Student: How does an antibody grip a helical surface where greasy side chains lie among charged ones? Burying the first is rewarding, but stripping water from the second is costly.

Tutor: That is the problem posed by this Arm DNA-binding domain-containing protein from Flavobacteriaceae. All structures and outcomes here come from computer modelling, with nothing measured.

Student: The target sequence is: MLESSFGLGFFLKRPKIESKEWIVYFRITVDGIRKESSTKRKWDNTRWDQRFERAVGSKEDAKSLNFFLDSLTLKINEIKTEMMYSGKTITAEKIMDEVLG

The starting antibody Fv is: VH: QVQLQQSGPELVRPGVSVKISCKGSGYTFTFYNMHWVKQSHAESLEWIGVIKPVDGSVNYNQKFKDKATMTVDISSSTAYLELARLTSEDSAIYYCARSRILRRYLNYWGQGTLVTVSS VL: DIVMTQTPKFLLVSAGDKVTITCKASQSIVIIITWYQQKPGQSPKLLIYYAALQYAGVPDRFTGSGYGTDFTFTISTVQAEDLAVYFCQQGNSSPYTFGGGTKVEIK

Tutor: Numbering is sequential along each chain. Antibody residues carry VH or VL; all others are the target's.

Student: The first mutant is VH L102V + VL Y50A. VH Leu102 rests on Thr81, Glu82 and Tyr85, while VL Tyr50 touches Leu74 and hydrogen-bonds to Ser71 and Glu78.

Tutor: Predicted binding is far weaker than for the start, and the antibody cannot be placed reliably. Both side chains shrink, probably removing needed surface, but either could be responsible.

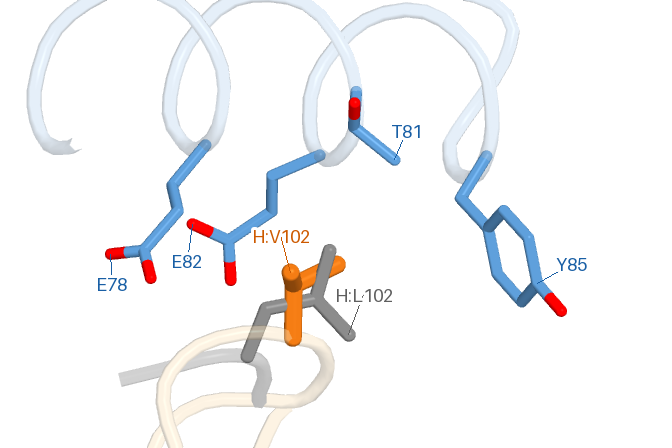
VH L102V near Thr81, Glu82 and Tyr85, with the old side chain gray, the new one orange and target residues blue. Dashes in these pictures mark polar contacts in a single prediction; some don't hold up in repeat predictions, and the text doesn't count them.

Student: What about VL L53W? That CDR-L2 leucine sits among Phe68, Ser71, Leu72 and Lys75.

Tutor: It is strongly disfavored by the calculation, again with no trustworthy placement. Tryptophan is probably too bulky there, and the start remains the running best.

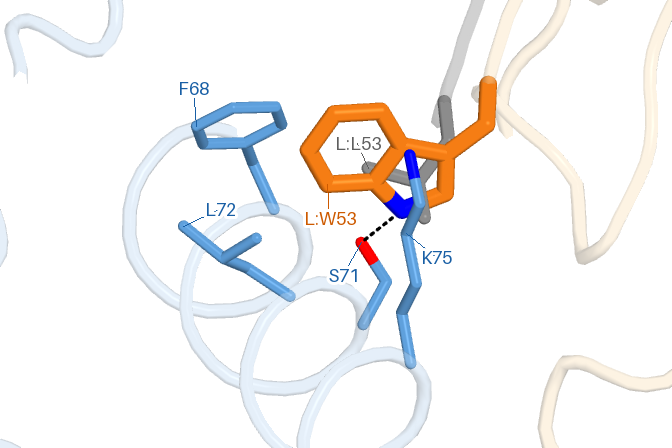
VL L53W beside Phe68, Ser71, Leu72 and Lys75.

Student: And VL I31L, in CDR-L1, where isoleucine contacts Ser71 and Leu74?

Tutor: Predicted affinity rises sharply, making this the running best. Leucine meets Asp70 and Ser71 instead. It branches farther from the backbone, which may fit this part of the helix better.

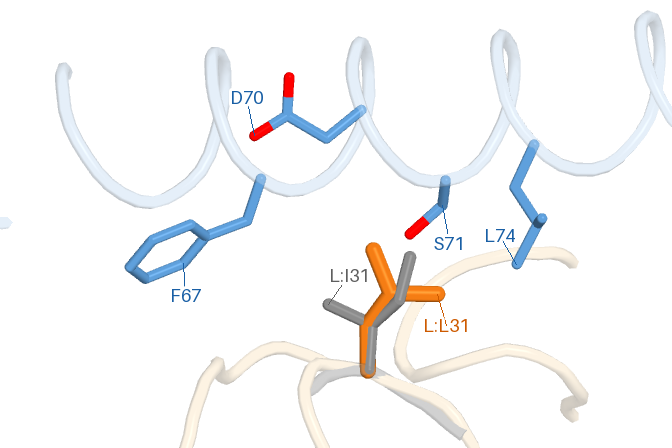
VL I31L near Asp70, Ser71 and Leu74.

Student: Next is VL L31I + Y49F. VL Leu31 touches Asp70 and Ser71, and the framework's VL Tyr49 lies against Lys75 and hydrogen-bonds to it.

Tutor: The pair ranks much lower and is dropped. Isoleucine returns to Ser71 and Leu74, while phenylalanine keeps the Lys75 contact without the hydrogen bond. Undoing the earlier gain could explain this, so the hydroxyl's worth is unclear.

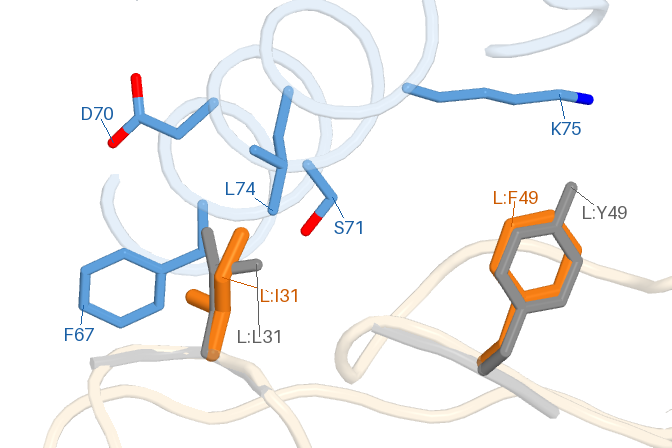
VL L31I + Y49F with Asp70, Ser71, Leu74 and Lys75.

Student: In CDR-H3, VH Ile101 only grazes Glu82. What does VH I101K do?

Tutor: Predicted binding is essentially unchanged, so isoleucine stays. Lysine also just brushes Glu82 and forms no salt bridge, suggesting that a nearby opposite charge is not enough.

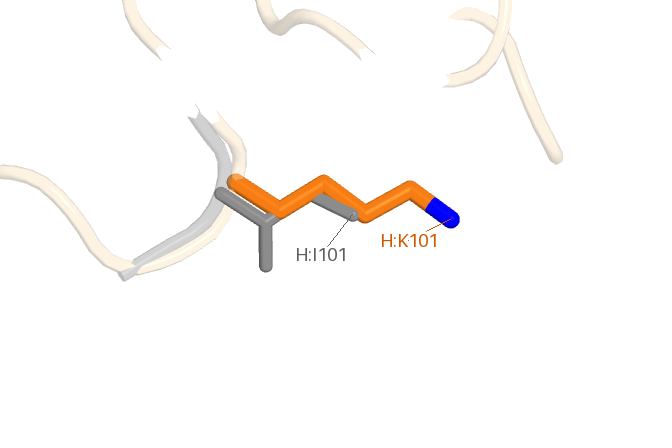
VH I101K, with no target residue close enough to draw.

Student: How about VH L102I + VL Y49T? Here VH Leu102 touches Thr81 and Glu82, and VL Tyr49 still holds Lys75.

Tutor: Together they are expected to enhance affinity, and both enter the running best. VH Ile102 spans Glu78, Thr81, Glu82 and Tyr85. VL Thr49 makes no lasting contact, but VL Tyr50 now lies against Ser71 and Lys75, and VH Arg103 against Glu82. The helix may be seated more snugly, though neither change can claim the credit alone.

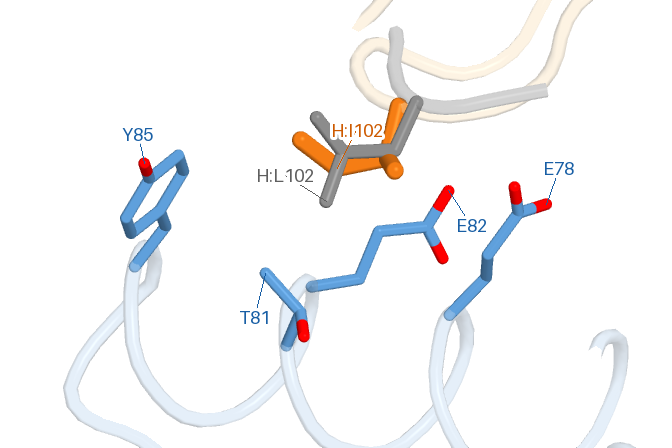
VH L102I with Glu78, Thr81, Glu82 and Tyr85.

Student: Then comes VH R100G + I101L. VH Arg100 forms salt bridges with Glu82 and Glu98, while VH Ile101 skims Glu82.

Tutor: Predicted binding is stronger, and this becomes the running best. Glycine gives up those bridges, but VH Leu101 makes a backbone hydrogen bond to Glu82. VH Arg103 gains Ile79 and VH Phe31 gains Lys88, while VH Arg104 loses its bridge to Glu78 and VL Ala52 eases off Phe68. Perhaps the pair lets the loop settle differently against the helix.

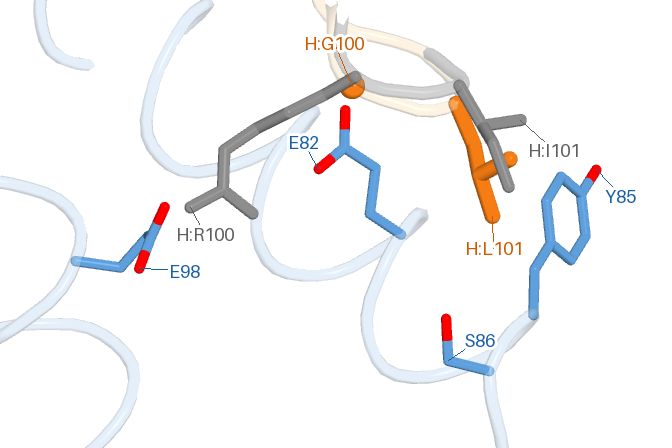
VH R100G + I101L near Glu82, Tyr85, Ser86 and Glu98.

Student: What of VH G100R + Y105W? VH Gly100 hardly reaches Glu82, and VH Tyr105 hardly reaches Lys75.

Tutor: Predicted affinity falls, so neither is kept. Arginine touches Glu82 and bridges to Glu98, while tryptophan finds no stable partner. The VH Leu101 hydrogen bond disappears, as do contacts from VH Phe31 to Lys88 and VL Ala56 to Gly101. Arginine may obstruct the loop's new seating, although tryptophan could contribute.

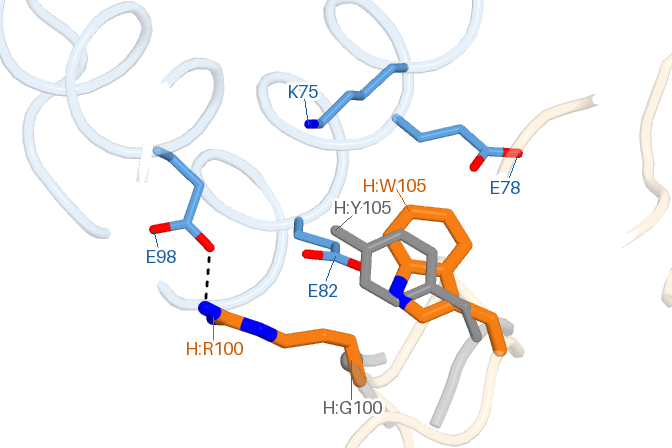
VH G100R + Y105W with Lys75, Glu78, Glu82 and Glu98.

Student: Consider VH F31K + VL L31M. The CDR-H1 phenylalanine leans on Lys88, and the leucine on Asp70 and Ser71.

Tutor: The mutant ranks about level, leaving the running best in place. Lysine touches Ser86 instead, and methionine keeps leucine's partners. Both changes seem tolerated, unless their effects cancel.

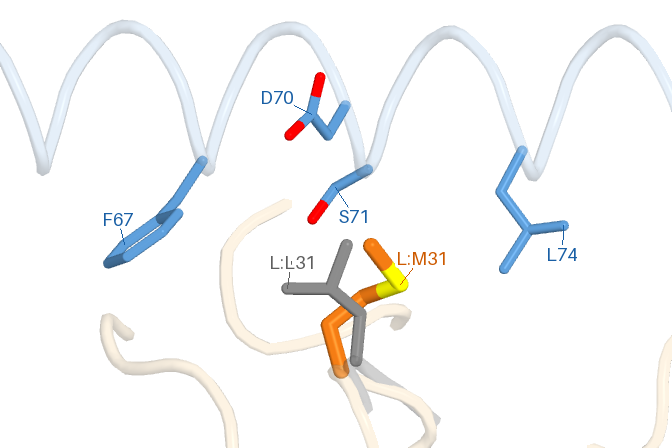
VL L31M near Asp70, Ser71 and Leu74.

Student: And VL L53F, replacing the leucine amid Phe68, Ser71, Leu72 and Lys75?

Tutor: It is expected to reduce affinity greatly, so leucine stays. The ring keeps those neighbors except Ser71, and VH Phe31 loses Lys88. As with tryptophan, aromatic bulk probably fits poorly and may shift the whole antibody.

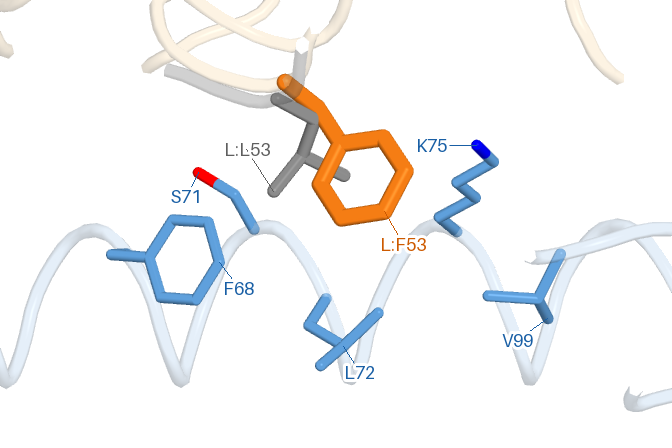
VL L53F among Phe68, Ser71, Leu72 and Lys75.

Student: What happens with VL I32M + L53V? VL Ile32 is at the fringe of Leu74, and VL Leu53 occupies that same hollow.

Tutor: This ranks lower and is set aside. Methionine only skims Leu74 and Glu78, and valine loses Lys75, although VL Ala52 gains Phe68 and a backbone hydrogen bond to Arg41. Valine may be too short, but the pairing leaves that uncertain.

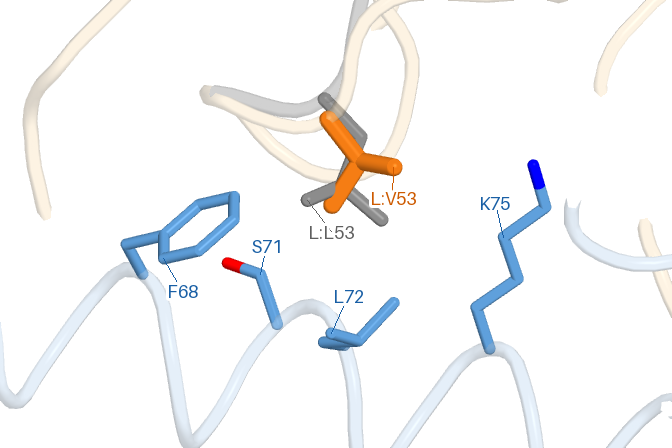
VL L53V among Phe68, Ser71, Leu72 and Lys75.

Student: Take VL I32L alone, at that same faint contact with Leu74.

Tutor: Predicted affinity holds roughly steady, and the change is not adopted. Leucine makes firmer contact with Leu74, but this edge apparently adds little.

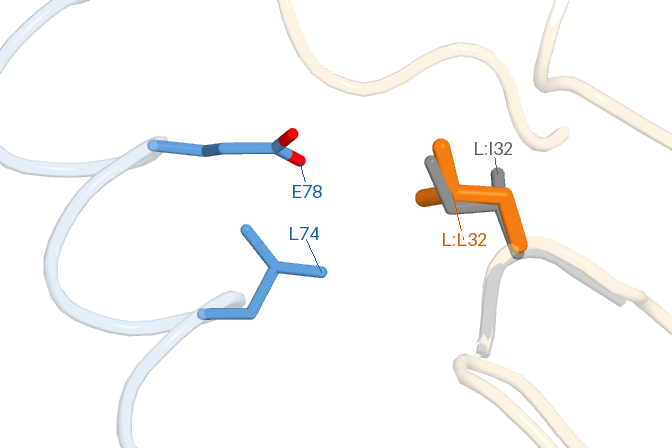
VL I32L near Leu74 and Glu78.

Student: VL Ala52, in CDR-L2, lightly brushes Arg41 and Phe68. How does VL A52E fare?

Tutor: The calculation strongly disfavors it, so alanine remains. Glutamate bridges to Arg41 and presses against Phe68, while VH Arg104 regains Glu78 and VL Leu31 reaches Leu74. Those gains don't explain the result. One possibility is the cost of removing water from a charge beside Phe68.

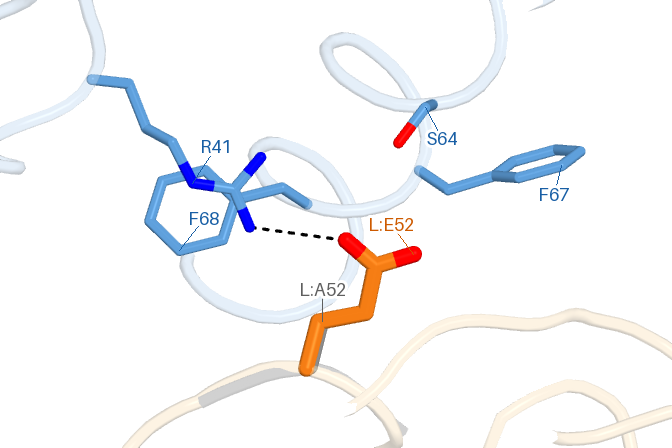
VL A52E near Arg41, Phe67 and Phe68.

Student: Now VH L101R + I102F. Both old residues make backbone hydrogen bonds to Glu82, and VH Ile102 also covers Glu78, Thr81, Glu82 and Tyr85.

Tutor: Predicted binding is much weaker, and both are discarded. Arginine keeps its backbone bond, but phenylalanine loses its own, along with Glu78. VH Arg103 loses Ile79 and its backbone bond to Glu82, and VH Phe31 leaves Lys88, though VH Arg104 bridges to Glu78 again. The larger side chains may jointly unseat the loop.

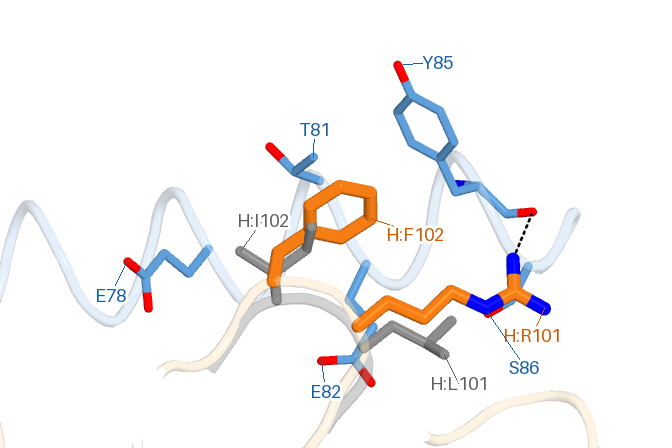
VH L101R + I102F with Glu78, Thr81, Glu82 and Tyr85.

Student: What about VH I102M + VL Y55M? The isoleucine has those same partners, while VL Tyr55, in CDR-L2, just grazes Gly101.

Tutor: Predicted affinity drops steeply, so the running best stands. VH Met102 retains only Thr81, and VL Met55 merely brushes Lys75 and Gly101. Losing isoleucine's compact fit is a plausible cause, though the VL change may matter too.

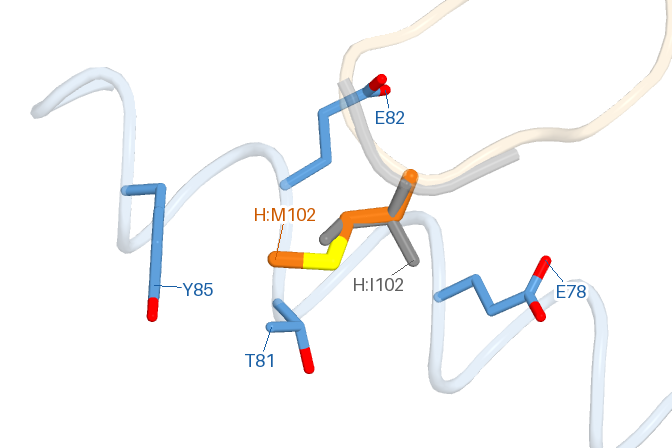
VH I102M with Glu78, Thr81, Glu82 and Tyr85.

Student: And VH F31L, where phenylalanine rests against Lys88?

Tutor: The calculation is about indifferent, and phenylalanine stays. Leucine has no persistent target contact, suggesting that touching Lys88 contributes little.

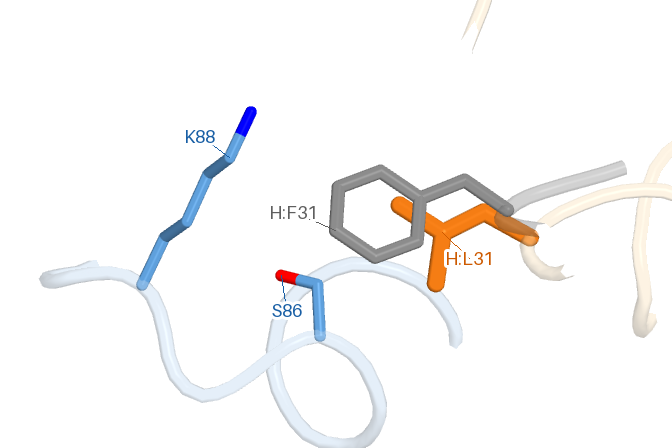
VH F31L near Ser86 and Lys88.

Student: Which design is best overall?

Tutor: The one carrying VH R100G + I101L + L102I and VL I31L + Y49T. Its predicted binding is far stronger than the start's, and its interface is modelled with confidence.

Its sequence is: VH: QVQLQQSGPELVRPGVSVKISCKGSGYTFTFYNMHWVKQSHAESLEWIGVIKPVDGSVNYNQKFKDKATMTVDISSSTAYLELARLTSEDSAIYYCARSGLIRRYLNYWGQGTLVTVSS VL: DIVMTQTPKFLLVSAGDKVTITCKASQSIVLIITWYQQKPGQSPKLLITYAALQYAGVPDRFTGSGYGTDFTFTISTVQAEDLAVYFCQQGNSSPYTFGGGTKVEIK

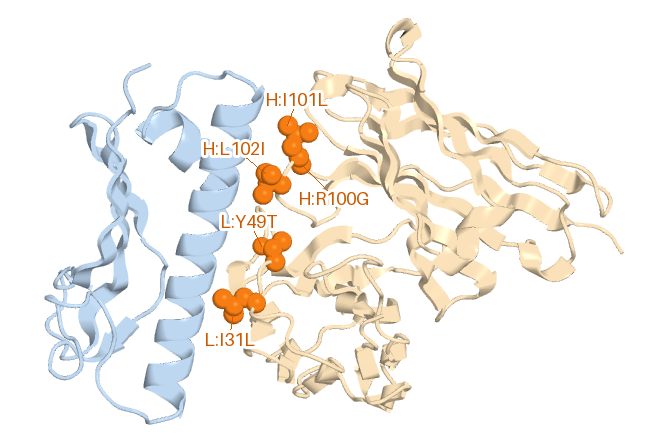
The final complex, with the target pale blue, the antibody pale orange and side chains that differ from the start as orange spheres.

Student: So what does this target want from a binder?

Tutor: The predictions favor well-fitted, medium-sized aliphatic side chains along the helix: VL Leu53 among Phe68, Leu72 and Lys75, VL Leu31 against Asp70 and Ser71, and VH Ile102 from Glu78 to Tyr85, although that last change is only seen paired. VL Tyr50 supplies a ring and hydrogen bonds in the middle, and VL Tyr67 covers Phe67.

At the acidic end, the favored loop has glycine at VH 100, backbone hydrogen bonds to Glu82 from VH 101 to 103, and VH Arg103 bridging to Glu82 and Glu98. VH 31 and VL 32 look more forgiving.

The calculations argue against aromatics at VL 53, isoleucine at VL 31 and glutamate at VL 52 and, less certainly, against valine, phenylalanine or methionine at VH 102. On this surface, they appear to reward shape and backbone fit more than extra salt bridges.